The starting design was a nanobody of 123 residues, set against a largely helical patch on the histidine-containing phosphotransfer (HPt) domain protein of Halarsenatibacter silvermanii. All the structures and binding effects described here were predicted by computation, and none was measured.

Target sequence: MQLIFVNNFLRGDYMADDSAGEFVVNVDKDLKDLIPMFMENRSSDIGNFKEMLKNDNFDEIEELAHKIKGSGGSYGFDRMTELAREIEKAAECRNEDRIAELIAEFEEHLNKVEIVYE

Starting nanobody: QVQLQESGGGLVQPGGSLRLSCAASGDISSISFFGWYRQAPGHQRELVAVKFDDFNEEYTESVKGRFTISRDNARKMVYLQMNSLKPEDTAVYYCNALSLSGDGGRRKVEHYWGQGTQVTVSS

Predicted structure:
Amino acid sequence: MQLIFVNNFLRGDYMADDSAGEFVVNVDKDLKDLIPMFMENRSSDIGNFKEMLKNDNFDEIEELAHKIKGSGGSYGFDRMTELAREIEKAAECRNEDRIAELIAEFEEHLNKVEIVYE
Amino acid sequence: QVQLQESGGGLVQPGGSLRLSCAASGDISSISFFGWYRQAPGHQRELVAVKFDDFNEEYTESVKGRFTISRDNARKMVYLQMNSLKPEDTAVYYCNALSLSGDGGRRKVEHYWGQGTQVTVSS
């Protein structure tokens, strides 16, 4: 329930939700101006990941995932940061199937994320 | 308590280049992000580029491949290298610093702004 998450985020001490919170991202309202650019760039990254995987460019996948990991953490996108870390590790191991799986999860997360400002 | 001072703006022909500089002073230890915004006459101020740390930066789509944001932590400088300039890039460019403090859901955000520097791209 999005309304419940919004009410609880004001205190920061009521993040007791077990799993649904991975699609809810709490962002300080003063960061609102950066979010459209951040989200647009992540959408572009999905396309880049897919092209890199098609071409077996594992080193490029690893590098891009590393950058996303750093950016996601800065905005409080915990699930995205975790997915980027997993993509980075899978690219180090050249695990194509795992990378494809993780890219799909990343895309699903990006499409479903609900940003709560405050 | 954080002060930003831009320089490097000017008049340039289409296709030309400029390098904007932003000197940061004061209590900059809490600064998390540096960025560049721009505002053209009759338009809202828009974010152009953000530098999160030494390795991570983001750009708005219209400047990707042409603009590069960088920072020199030792000199407390932030730069915007602008190449292949277009008339649409004409604007006042503002350096921005963003301080994030606290942890978890108690983050405090403070913006610091420079005075702006004019960039004019005209034939």

Residues are numbered sequentially along each chain, not by an antibody scheme. The nanobody's F33 in CDR1, L47 in the framework, and V50 and F52 in CDR2 together covered the target's L31, L34, M37, S74 and Y75. In CDR2, E58 lay against the target's M37 and N41, hydrogen-bonded to N41 and S71, and formed a salt bridge with R42. The nanobody's K64 and the backbone of its Y59 also bonded to N41, while its E61 sat near the like-charged target residue E40. In CDR3, V109 rested on the target's D28, D30 and L31, and H111 bonded to the D30 backbone. This design was the first baseline, and each mutant was made from, and compared with, the best design up to that point.

The first mutant combined Y59→R in CDR2 with R106→G in CDR3, and the predicted call was weaker binding. The model could no longer place the nanobody with confidence. Y59 had bonded to the target's N41 through its backbone, which arginine could also supply, and R106 had made no lasting contact. The old contacts therefore did not explain the loss, and neither substitution could be singled out.

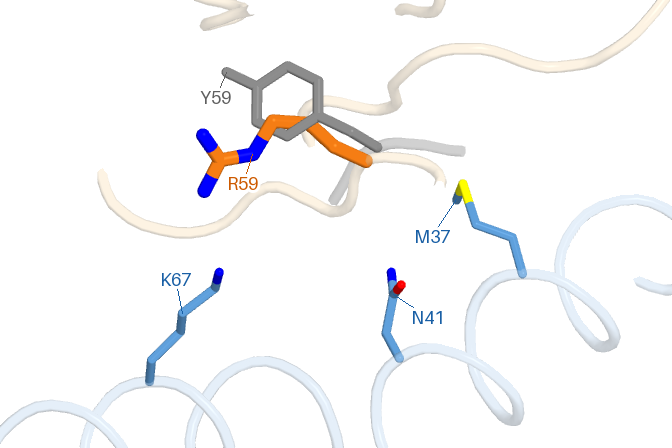
Y59→R near the target's M37, N41 and K67, with the old side chain in gray, the new one in orange and target residues in blue. In every panel, a dashed line is a polar contact in that particular model; only those that persist from model to model count as bonds in the text.

With F33→Y in CDR1, the modelled complex seemed just as tightly bound. The ring kept its contact with the target's L31 and traded S74 for L34, while the nanobody's H111 lost its bond to the D30 backbone. The added hydroxyl found no hydrogen-bonding partner on the target, and the baseline kept phenylalanine.

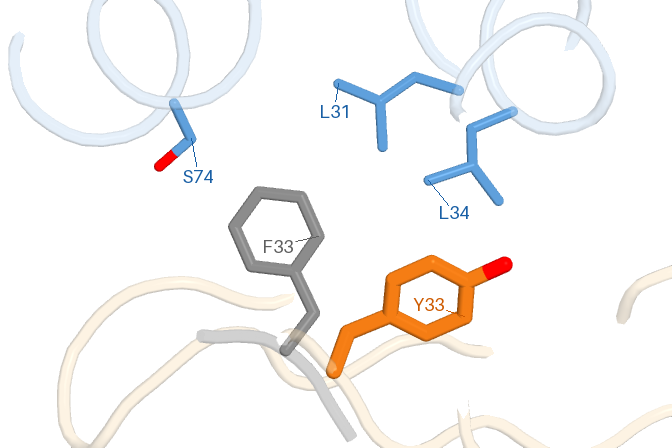
F33→Y beside the target's L31, L34 and S74.

For the mutant pairing E58→K with R106→T, predicted affinity fell sharply, and no reliable binding arrangement emerged. Lysine put a positive charge where glutamate had paired with the target's R42 and bonded to N41 and S71. Charge repulsion was a plausible cause, although the accompanying CDR3 substitution prevented a firm assignment.

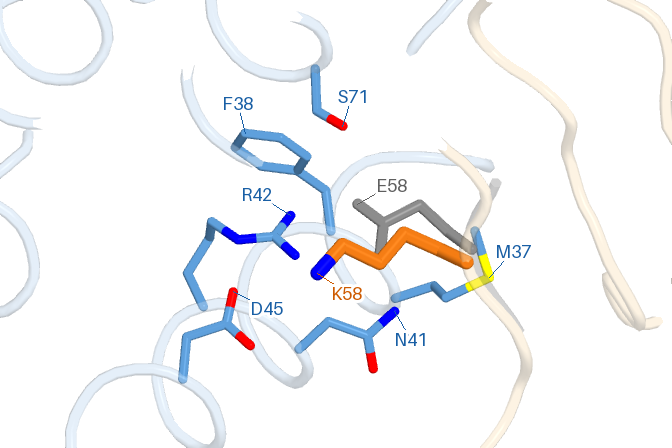
E58→K laid onto the earlier design's pose, among the target's M37, N41, R42, D45 and S71.

L98→W in CDR3 was predicted to leave the nanobody better able to bind. Leucine had only grazed the target's L31 and L34, whereas tryptophan lay against both and hydrogen-bonded to the D30 backbone. The indole, a broad nonpolar ring with an NH donor, apparently filled space that leucine had left open. Although the nanobody's F33 lost touch with the target's S74, this mutant became the baseline.

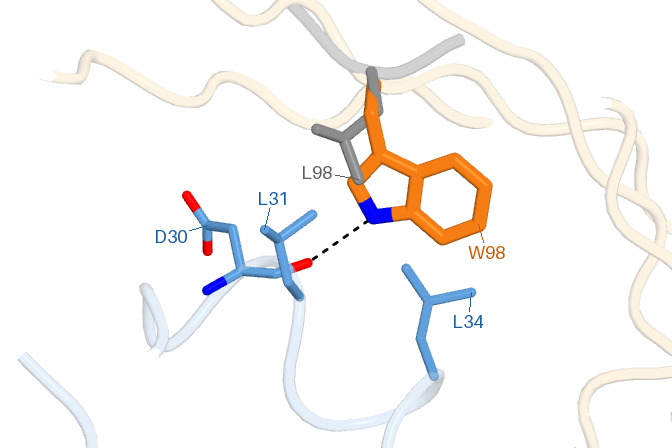
L98→W beside the target's D30, L31 and L34.

The predicted call on F33→I was no real difference. Phenylalanine had by now been touching the target's L31 and L34, and isoleucine reached only L34. Elsewhere, the nanobody's N56 exchanged contact with the target's G70 for a hydrogen bond to S71. An aromatic ring seemed dispensable at position 33, perhaps because W98 also covered L31, but the substitution was not carried forward.

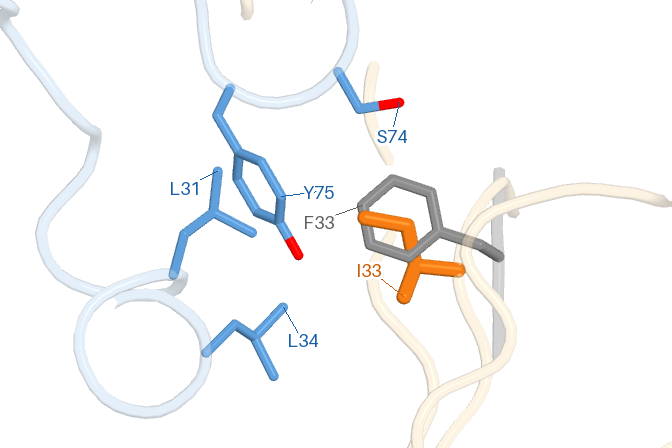
F33→I near the target's L31, L34, S74 and Y75.

With R106→N, the complex was expected to hold together about as tightly as the baseline. Neither side chain engaged the target consistently. The pose shifted, so that the nanobody's L100 met the target's L31 as F33 left it, and its N56 drew away from G70. Arginine stayed, but the result suggested that its removal had not been the main problem in the earlier double mutants.

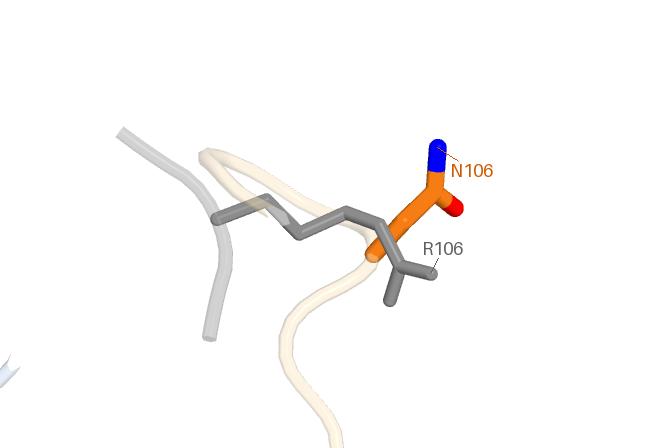
R106→N, with the old binder laid onto the new pose and no target residue close enough to be drawn.

For the E58→V mutant, computed affinity dropped far below the baseline, and the nanobody's position became uncertain. Glutamate had touched the target's M37, bonded to N41 and paired with R42. Valine, short and nonpolar, could make neither polar interaction. Since it brought no positive charge, simply losing the acid appeared to be costly.

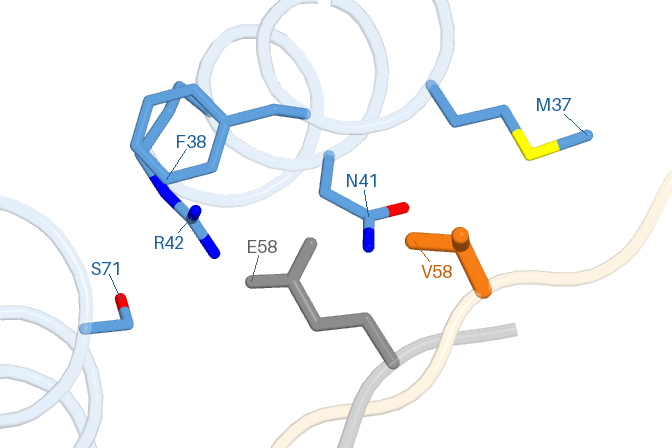
E58→V near the target's M37, F38, N41, R42 and S71.

F33→Y, now made in the presence of W98, was predicted to leave the nanobody less able to bind. Phenylalanine had rested on the target's L31 and L34, but the tyrosine mutant yielded no trustworthy pose to compare. The bulky tryptophan, sharing those leucines, may have left less room for a hydroxyl. A substitution that was neutral in one background thus did not stay neutral in another.

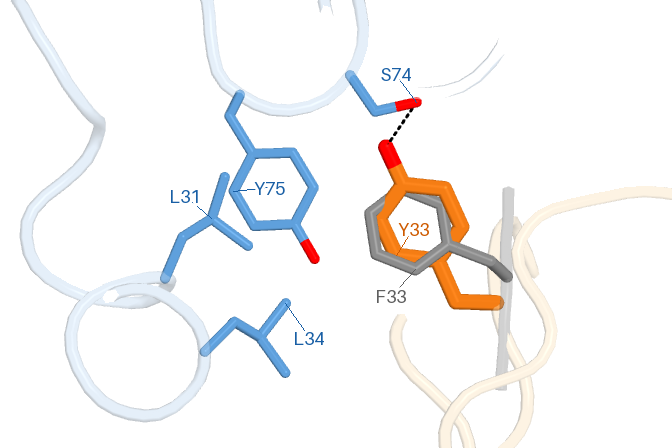
F33→Y near the target's L31, L34, S74 and Y75.

G104→R and V109→L were made together in CDR3, and the predicted call was no appreciable change. Position 104 had no persistent target contact as either glycine or arginine. Valine at 109 had touched the target's D28 and D30, while leucine touched D30 and L31, and the nanobody's V50 lost the target's L34 and M37. Contacts were rearranged without evident benefit, and the baseline stood.

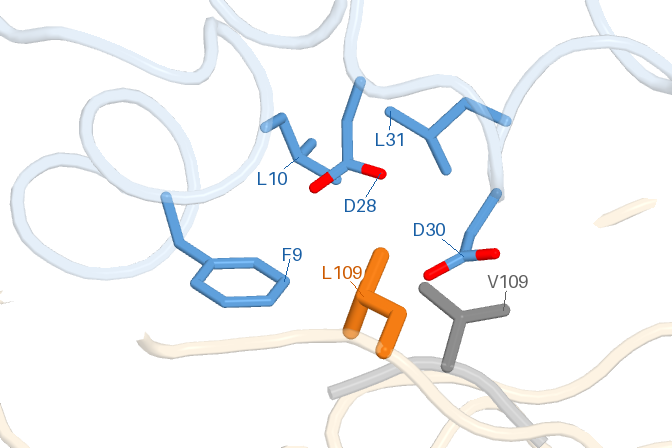
V109→L near the target's D28, D30 and L31.

With N56→R and E58→D together in CDR2, the modelled complex seemed more tightly bound. Arginine kept asparagine's contact with the target's G70 and added a hydrogen bond to its backbone. Aspartate, one carbon shorter than glutamate, gave up the bond to N41 but lay against M37 and N41 and preserved the salt bridge with R42. The nanobody's F33 lost the target's L31, and its V50 lost M37. Neither substitution could take the credit alone, and both entered the baseline.

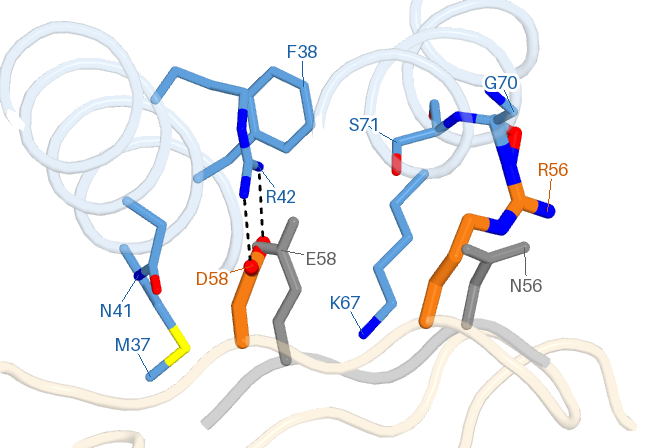
N56→R and E58→D near the target's M37, N41, R42, K67 and G70.

For the V50→Y mutant, predicted affinity fell steeply. Valine had sat against the target's L34, whereas tyrosine met M37 instead, and the nanobody's framework residue Y37 lost a hydrogen bond to the target's D33. The ring was probably too large for this position and disturbed the fit around it.

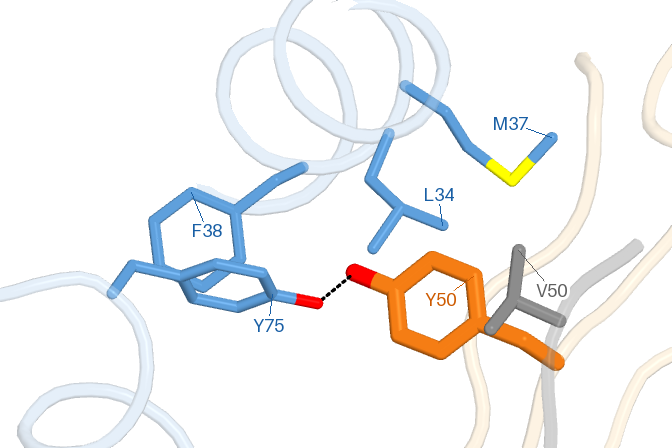
V50→Y near the target's L34, M37, F38 and Y75.

F52→Y was expected to make the nanobody a better binder. The ring still lay against the target's Y75 and now hydrogen-bonded to it as well, while contact with the target's M37 passed from the nanobody's D58 to V50. Unlike the hydroxyl tried at position 33, this one had a partner, which probably explained the gain. Y52 joined the baseline.

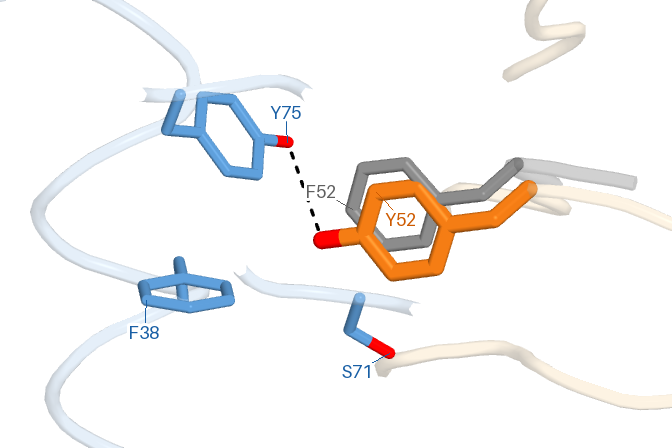
F52→Y beside the target's F38, S71 and Y75.

The predicted call on Y52→E combined with V109→M was much weaker binding. Glutamate still touched and bonded to the target's Y75 and added a bond to S71, while methionine kept D28 and L31 but missed D30. The nanobody's R56 left the target's K67 and G70 for a salt bridge with D45, close to the like charge of R42, and its Y59 lost the backbone bond to N41. New polar contacts apparently did not offset the lost ring and rearranged CDR2, though the substitutions were not tested separately.

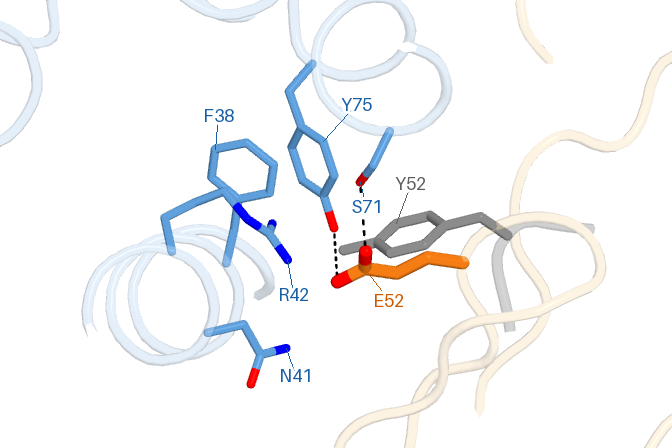
Y52→E among the target's F38, N41, R42, S71 and Y75.

With D58→Y, the modelled complex seemed far more loosely bound. Aspartate's salt bridge with the target's R42 and its contact with N41 gave way to a contact with M37. The pose shifted, bringing the nanobody's Y52, F55 and R56 against the target's M37, K67 and N41 respectively, but pulling its L47 off L34 and M37 and its F33 off S74. The acid appeared to help fix the orientation of the whole nanobody.

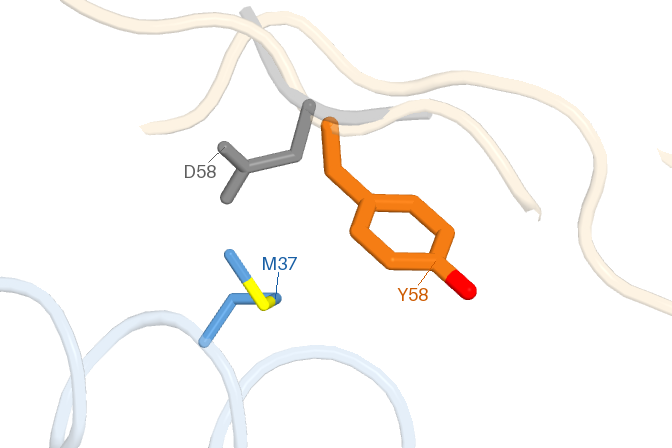
D58→Y near the target's M37, with the old binder laid onto the new pose.

For the R56→S mutant, predicted affinity rose markedly. Serine kept arginine's contacts with the target's K67 and G70, but bonded to the backbone of K67 instead of G70. The nanobody's Y37, Y52 and F55 gained contacts with the target's D33, S74 and H66 respectively. A small, neutral side chain probably let the loop settle closer to the helix and removed a positive charge from beside K67. The mutant became the baseline, showing that arginine was not the best occupant even though it had arrived in a favorable pair.

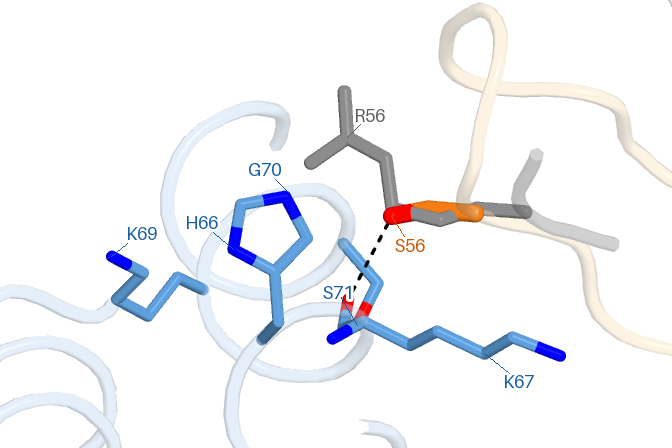
R56→S beside the target's H66, K67, G70 and S71.

Y52→K was predicted to leave the nanobody less able to bind. Tyrosine had covered the target's S71, S74 and Y75 and bonded to Y75. Lysine touched S71 and bonded to S74 and the G70 backbone, but abandoned Y75. The nanobody's F33, D58 and L100 picked up contacts, while its Y37, F55 and S56 lost those with the target's D33, H66 and K67. As with glutamate, hydrogen bonds from a flexible, charged side chain seemed a poor exchange for the ring, and tyrosine was retained.

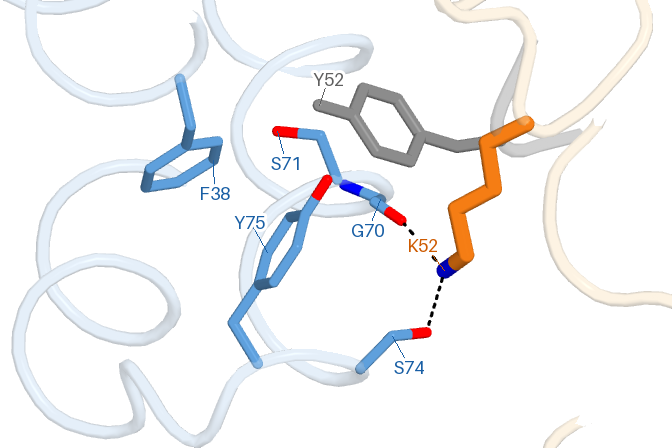
Y52→K near the target's G70, S71, S74 and Y75.

For D58→L, the predicted call was a large loss of binding. Leucine kept aspartate's contact with the target's N41 and added M37 and F38, but could not pair with R42, and the nanobody's Y52 lost touch with the target's S74. Leucine resembles aspartate in shape, so the result pointed to charge as the important property, in agreement with the other substitutions at this position.

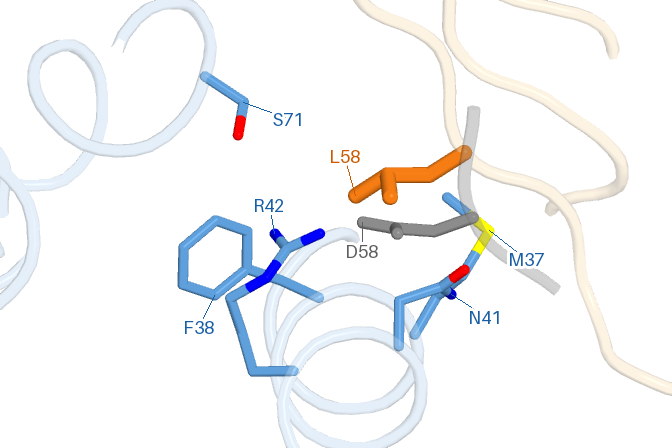
D58→L among the target's M37, F38, N41, R42 and S71.

The best design overall was therefore the baseline reached with R56→S. It differed from the start by F52→Y, N56→S, E58→D and L98→W, had a confidently modelled interface, and was predicted to bind far better than the starting nanobody.

Final nanobody: QVQLQESGGGLVQPGGSLRLSCAASGDISSISFFGWYRQAPGHQRELVAVKYDDFSEDYTESVKGRFTISRDNARKMVYLQMNSLKPEDTAVYYCNAWSLSGDGGRRKVEHYWGQGTQVTVSS

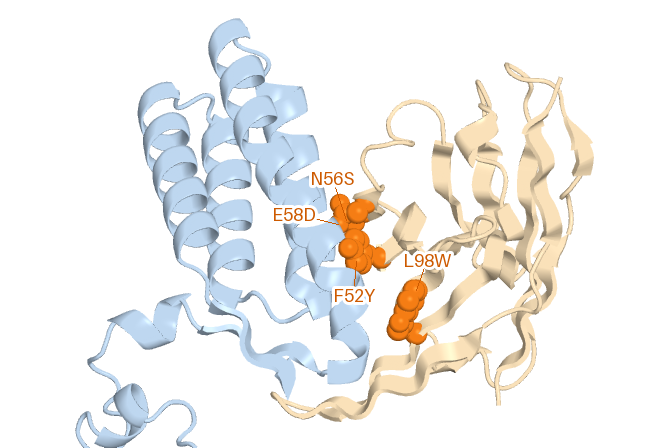
The whole final complex, with the target in pale blue, the nanobody in pale orange and the side chains that differ from the start as orange spheres.

For this target, the predictions favored above all an acid at nanobody position 58, facing the target's R42. Glutamate and aspartate both served, whereas every mutant without an acid there fared far worse. They also favored tyrosine at 52, offering both a ring and a hydrogen bond to the target's Y75, a small polar residue at 56 against K67 and G70, and tryptophan at 98 over L31 and L34. Around these positions, the final model had the nanobody's F33, L47 and V50 on the target's L34 and M37 patch, its Y37 bonded to D33, its E57 paired with K67, and its K64 and Y59 backbone bonded to N41, although most of these contacts were not tested individually.

Nanobody positions 104, 106 and 109 offered no predicted gain in the substitutions tried. The changes to avoid, according to the predictions, were removing the acid at 58, putting a charged residue in place of the ring at 52, a long basic side chain at 56 where serine fitted, a bulky ring at 50, and tyrosine at 33 once W98 was present.